# Side-chain swaps in a minibinder against a Leptonema illini lipoprotein

Target, a putative lipoprotein from Leptonema illini, or possibly one domain of it: MYWLFRAVFPVAVISVMSVSCTENDTDKYDAGDANLRILAMYALRDAECGTTHTLSGFILGKATRTSVDLCVSQLYMLTCTEWQVSDPATAACKAIGISFR

Starting design, a 75-residue minibinder: NPLSKKEKKLLIKALRKKMRAELKEYKKKLREIRREGKEKGYSKEKVRAQIKFSRAYYLAIMAVIRAIIRATKNQ

Structure prediction before any mutation:
Amino acid sequence: MYWLFRAVFPVAVISVMSVSCTENDTDKYDAGDANLRILAMYALRDAECGTTHTLSGFILGKATRTSVDLCVSQLYMLTCTEWQVSDPATAACKAIGISFR
Amino acid sequence: NPLSKKEKKLLIKALRKKMRAELKEYKKKLREIRREGKEKGYSKEKVRAQIKFSRAYYLAIMAVIRAIIRATKNQ
Repeated sequence: MYWLFRAVFPVAVISVMSVSCTENDTDKYDAGDANLRILAMYALRDAECGTTHTLSGFILGKATRTSVDLCVSQLYMLTCTEWQVSDPATAACKAIGISFR
Repeated sequence: NPLSKKEKKLLIKALRKKMRAELKEYKKKLREIRREGKEKGYSKEKVRAQIKFSRAYYLAIMAVIRAIIRATKNQ
């Protein structure tokens, strides 16, 4: 967990600090929000399946809410056998730049 | 570079604001799931599965935000 926060913490911090009082896009997440959602789901899956993955590909820039939510939902639906592979990223996750190792 | 006390305070305040926004979005999502289930005639089992996913997702997001707050305080 500490190693993960060293790698992802600056990105999450920058995204929270850059969130202004103005609503950005209704159909897109900014990169920080998108990566937060992916980080949350993969941490959940690792805890449930007793595995350890590291994100090797991150979302760069804004991403549509639909594409991020689809990736998250596909990761949630994997069995632990499917999740245990080195890169369990689904096609929807890869389309937005997500990969694991 | 460690954050100053002022920067830590501002970051924690922003993270707590983010947590309140996530709670509000989660409550809205639950209402939408129940409304859609009623409108489209989904089974009780399908609605429960959708709620279960939404809760797991929300709790995971909150756990990450809380971990960032803790790390910030301990820096």

The site is helical and largely hydrophobic. The binder's second helix runs from target Val72, Ser73 and Tyr76, across Leu36, Leu39, Ala40 and Leu44, to Phe9. On its first helix, Lys18 and Glu22 form salt bridges with target Asp33 and Arg37, respectively.

All structures and binding effects here are computed, not measured. Each design is built on and compared with the template, the best design up to that point.

## The Phe9 patch and the charged edge

A14Q/I68M is expected to improve binding. Binder Met68 keeps the isoleucine's contact with target Phe9 and also reaches Val16, while Gln14, like the alanine, has no steady partner. The pose shifts, and binder Ala60 loses target Leu44. Methionine's flexible reach may suit this patch, though neither swap is tested alone. This design becomes the template.

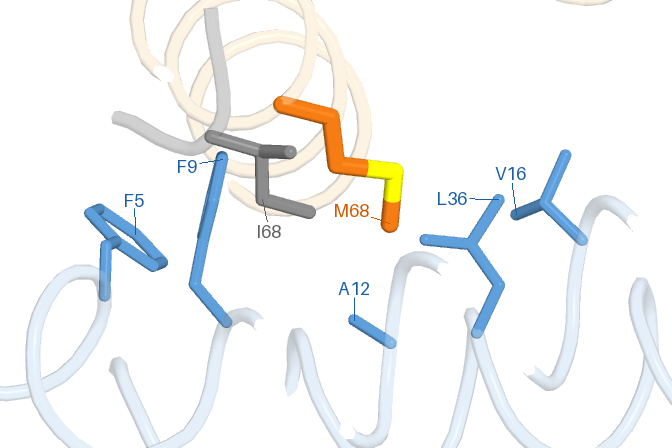
I68M near target Phe9, Val16 and Leu36, with the old side chain gray, the new one orange and target residues blue. Each close-up shows one of several predicted models, with close polar atoms joined by dashes; the discussion ignores those that don't recur across predictions.

For K18V/R70E, the predicted change in binding is a decrease. Binder Val18 trades the salt bridge with target Asp33, and an unfavorable proximity to Arg37, for contact with Val19. Position 70 stays off the interface. Binder Leu15 and Ala60 gain contacts, but these may not repay the lost charge pair.

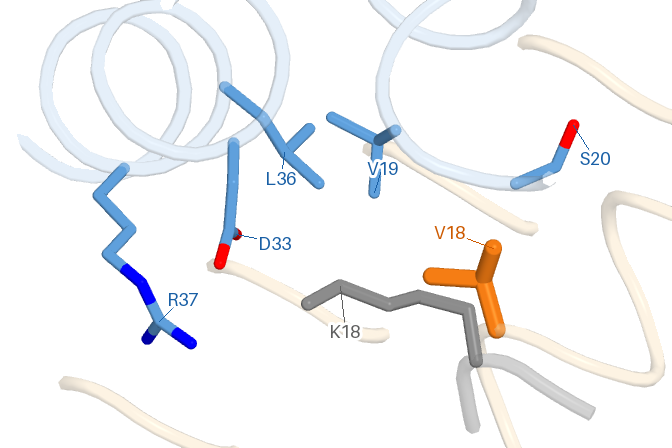
K18V with target Val19, Asp33 and Arg37.

## The hydrophobic center and its flanks

With L11F/V64D in place, the binder is predicted to bind far worse, and no reliable complex emerges. In the template, binder Leu11 meets target Met17, and Val64 sits against Leu36, Leu39 and Ala40. Burying a carboxylate among those nonpolar residues is the likelier problem.

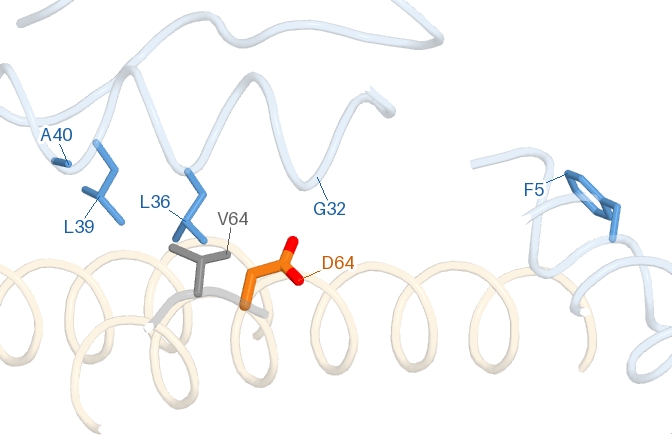
V64D with target Leu36, Leu39 and Ala40.

The computed effect of F53V/V64Y/I65F is strongly unfavorable, leaving the binder's placement uncertain. Valine would cover less of target Val72, Ser73 and Tyr76 than binder Phe53 does, while rings at 64 and 65 could crowd target Leu36.

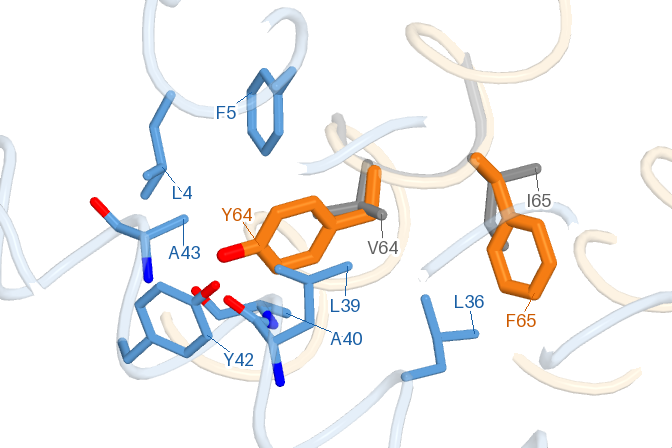
V64Y/I65F, laid onto the template's pose, with target Leu36, Leu39 and Ala40.

Modelled with the target, A60K/I69L/A71I appears a much weaker binder, with no dependable pose. Binder Ala60 lies against target Ala40, where a long, charged lysine probably fits badly. Of the other replaced residues, Ala71 touches target Phe9 and Ile69 has no steady contact.

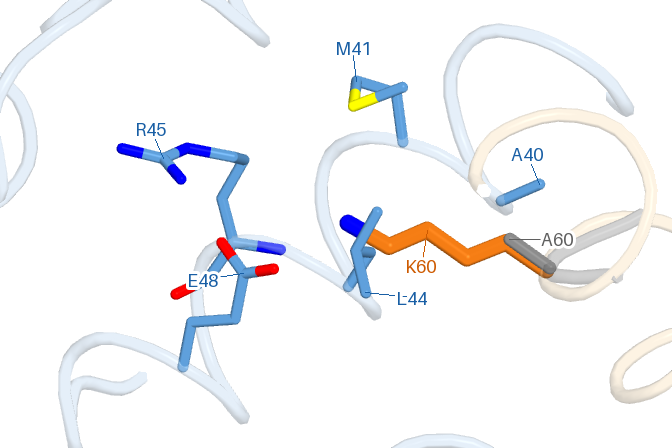
A60K, laid onto the template's pose, with target Ala40, Met41 and Leu44.

## From Tyr76 to the Phe9 patch

F53M/A56V is expected to weaken binding sharply, and the complex cannot be placed with confidence. The binder loses the ring that lies on target Val72, Ser73 and Tyr76. Its Ala56, which only grazes target Leu44 and Tyr76, becomes a β-branched residue less suited to a helix. Either change could contribute.

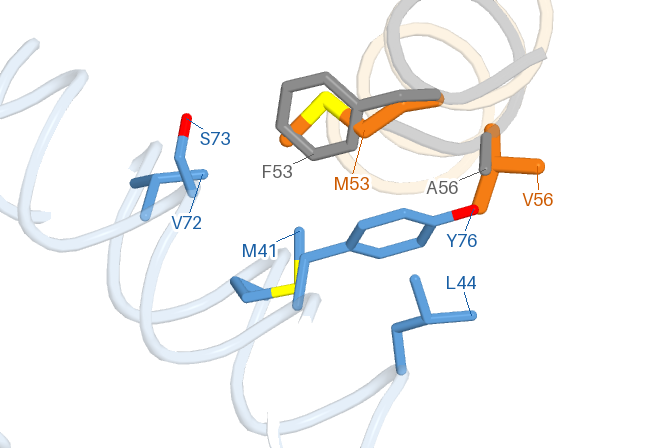
F53M/A56V with target Leu44, Val72, Ser73 and Tyr76.

Predicted binding falls with Q14T/F53M/M68F. Binder Met53 retains only target Tyr76, Phe68 trades Phe9 and Val16 for Val13 and Leu39, and Thr14 has no steady partner. The pose shifts, separating binder Lys18 and Ile61 from target Arg37. Since a complex still forms, Met53 alone probably does not explain the preceding design's collapse.

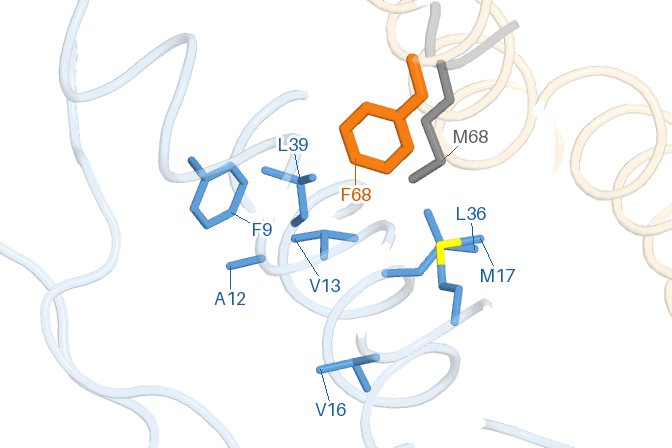
M68F with target Phe9, Val13, Val16 and Leu39.

## Around Arg37

Carrying E22I/F53L, the binder is predicted to hold the target far less well, in no well-defined position. Isoleucine at 22 removes a repulsion from target Asp33, but also the salt bridge with Arg37. Leucine at 53 lacks the flat ring that covers the target's Tyr76 patch. Both losses may matter.

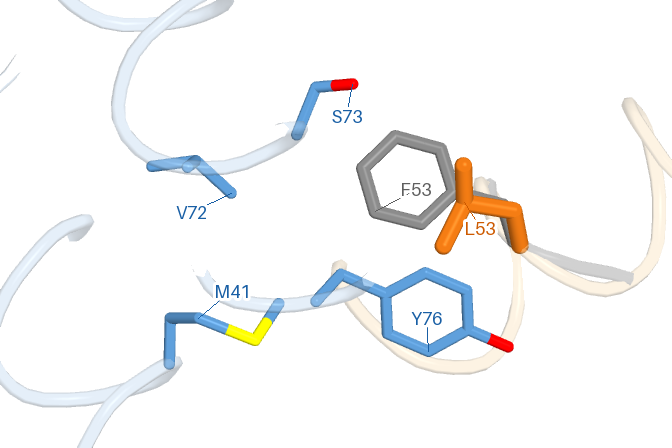
F53L, laid onto the template's pose, with target Val72, Ser73 and Tyr76.

E22D/I61H is computed to be highly unfavorable, and yields no trustworthy arrangement. Binder Asp22 keeps the charge but may be too short to pair well with target Arg37. Histidine brings a polar ring to where binder Ile61 fits against target Leu36, Arg37 and Ala40.

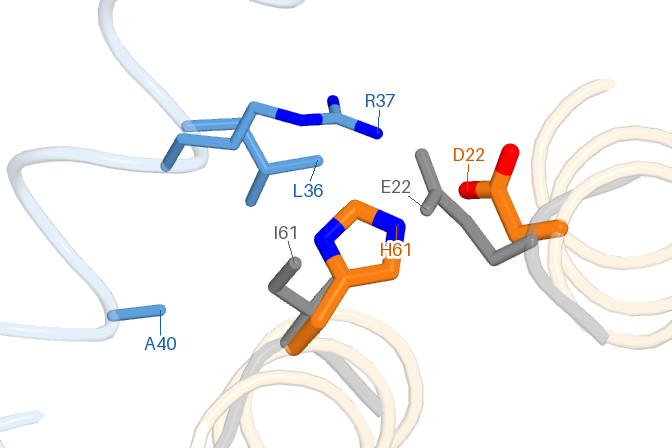
E22D/I61H, laid onto the template's pose, with target Leu36, Arg37 and Ala40.

The I61F/A71G variant also looks far weaker in the model, which cannot settle on a pose. Phenylalanine keeps binder position 61 nonpolar, so shape may matter there as well as polarity. However, Gly71 also removes the methyl group touching target Phe9 and could loosen the helix.

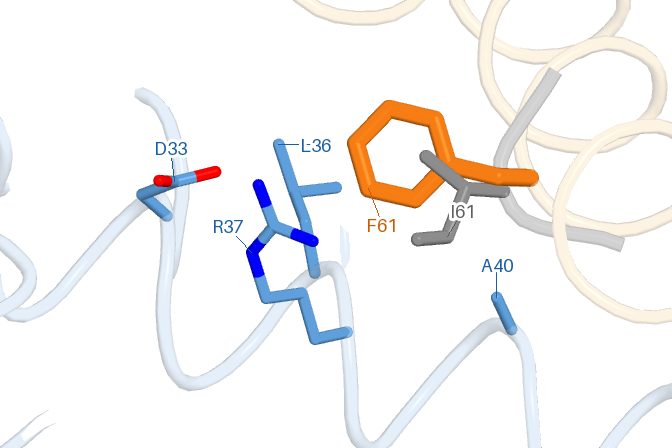
I61F with target Leu36, Arg37 and Ala40.

## Peripheral and central helix positions

Q14A/R70K is expected to weaken binding. The restored binder Ala14 just brushes target Met17, and neither arginine nor lysine at 70 has a steady partner. These contacts do not explain the decline, which cautions against crediting the first gain to Met68 alone.

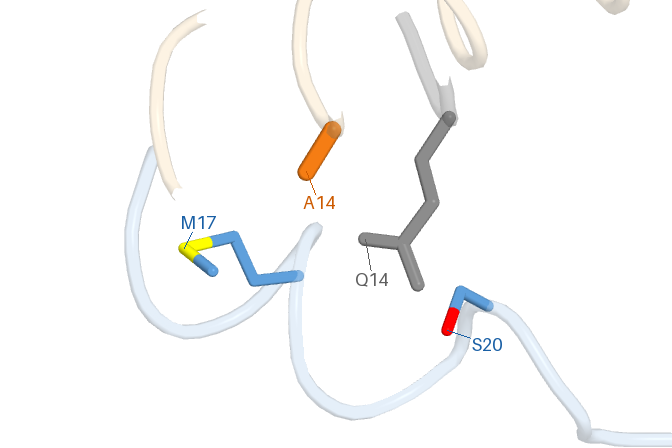
Q14A with target Met17 and Ser20.

For A56P/A67L, the prediction is a large drop in binding, without a credible complex. Binder Ala56 lies at the margin of target Leu44 and Tyr76, and Ala67 rests on Phe9. Proline lacks the backbone NH needed within a helix, making it the likelier cause.

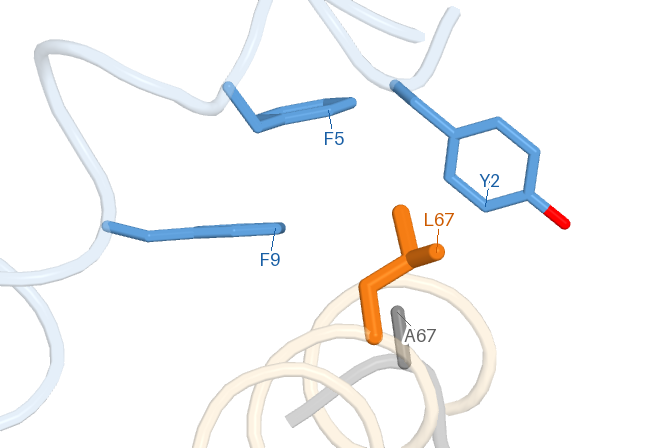
A67L with target Tyr2, Phe5 and Phe9.

With I61A/V64P, predicted binding is again far worse and the pose is unresolved. Both replaced binder residues sit on target Leu36 and Ala40. Alanine would leave a gap at 61, and proline could kink the helix at the center of the interface.

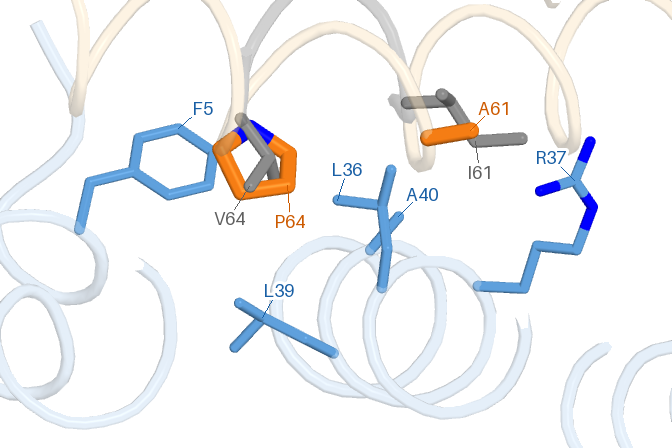
I61A/V64P, laid onto the template's pose, with target Leu36, Arg37, Leu39 and Ala40.

## The rims near Leu44 and Phe9

The computed effect of Q14L/A56Y/A67W is unfavorable. Binder Tyr56 nevertheless lies against target Met41, Leu44 and Tyr76 and hydrogen-bonds to Glu48. Trp67 keeps the contact with target Phe9, Leu14 has no steady partner, and binder Leu15 gains target Val16. Large residues can evidently be accommodated at 56 and 67, and the contacts do not account for the loss.

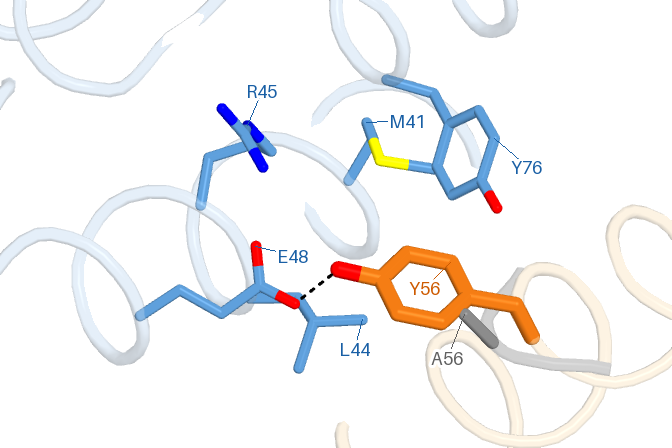
A56Y with target Met41, Leu44, Glu48 and Tyr76.

In the model, E22W/M68D/R70D is a far weaker binder with no convincing placement. Binder Trp22 cannot form the salt bridge with target Arg37, and Asp68 puts a charge where methionine meets target Phe9 and Val16. Either could be costly; the replaced Arg70 has no steady contact.

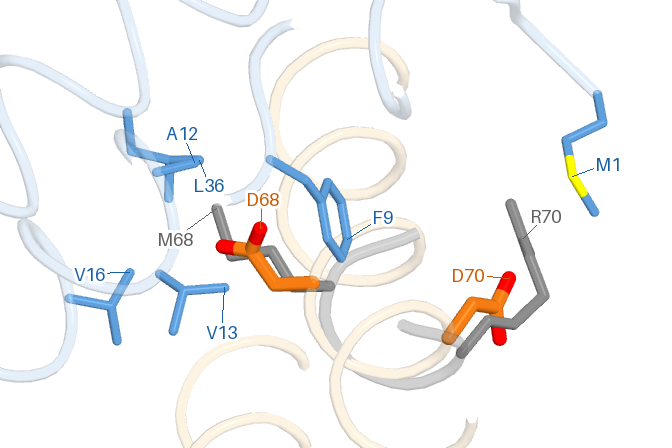
M68D/R70D, laid onto the template's pose, with target Phe9, Val13 and Val16.

## The Ser73 and Phe5 ends of the site

K38R/F53Y/Y57L is expected to improve binding greatly. Binder Tyr53 keeps the ring contacts with target Val72, Ser73 and Tyr76 and adds a hydrogen bond to the Ser73 backbone. Leu57 retains target Val72 but gives up the tyrosine's contacts with Arg37 and Met41 and its hydrogen bond to Asp69. Binder position 38 remains off the interface. The new hydrogen bond may anchor the helix, and the smaller leucine may let it seat better, but their contributions cannot be separated. This design becomes the template.

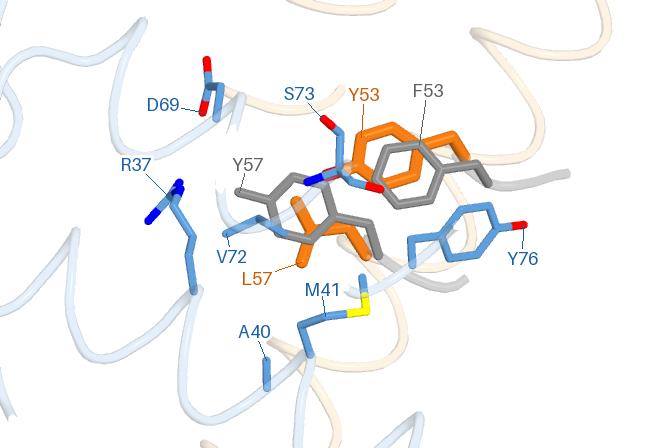
F53Y/Y57L with target Arg37, Asp69, Val72, Ser73 and Tyr76.

For L11M/K52E/A71I, predicted binding is about unchanged, so the template stays. Binder Met11 rests on target Val13, where leucine only grazes Val13 and Met17, and binder Leu15 gains Met17. Glu52, like the lysine, just skims target Tyr76. Ile71 adds target Phe5 to its Phe9 contact. Its tolerance here, albeit on a different template, supports Lys60 as the main suspect in A60K/I69L/A71I.

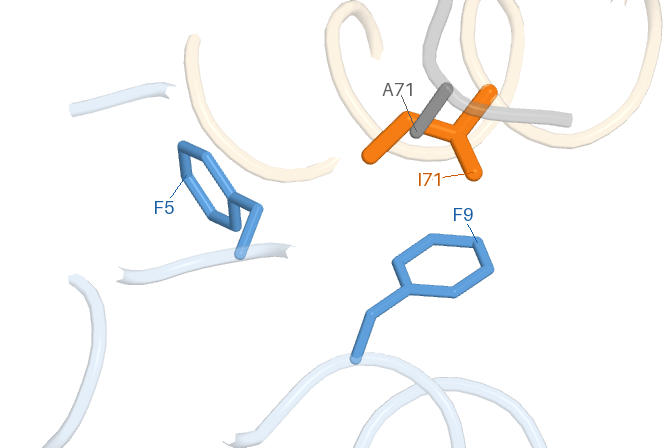
A71I with target Phe5 and Phe9.

## The whole interface

The best design overall carries A14Q/K38R/F53Y/Y57L/I68M. It is predicted to bind far better than the starting design, with a confidently modelled interface.

Final sequence: NPLSKKEKKLLIKQLRKKMRAELKEYKKKLREIRREGREKGYSKEKVRAQIKYSRALYLAIMAVIRAMIRATKNQ

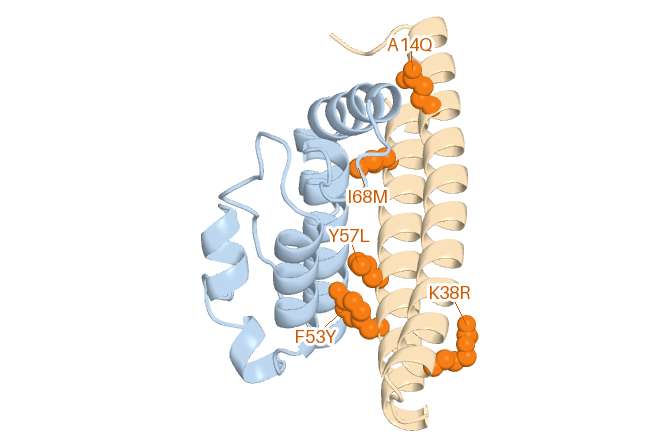
The final complex, with the target pale blue, the binder pale orange and the side chains that differ from the start as orange spheres.

The predictions favor an unbroken helix with compact nonpolar residues at its center. Binder Ala60 meets target Ala40 and Leu44, while Ile61 and Val64 cover Leu36, Arg37, Leu39 and Ala40. At one end, they favor a ring at binder position 53, best as tyrosine bonded to the target Ser73 backbone, together with Leu57 on target Val72. At the other, the final model places binder Met68 on target Phe9 and Val13, with Ala67 on Phe5 and Ala71 on Phe9. On the first helix, Leu15 meets target Val13, and the predictions favor keeping Lys18 and Glu22 paired with target Asp33 and Arg37.

Because every design combines swaps, single-position rules remain inferences. The predictions disfavor charge at binder positions 60, 64 and 68, rings at 61 and 64, proline in the second helix, and loss of the ring at 53 or of either salt bridge. Extra contacts at the rim do not by themselves ensure better predicted binding.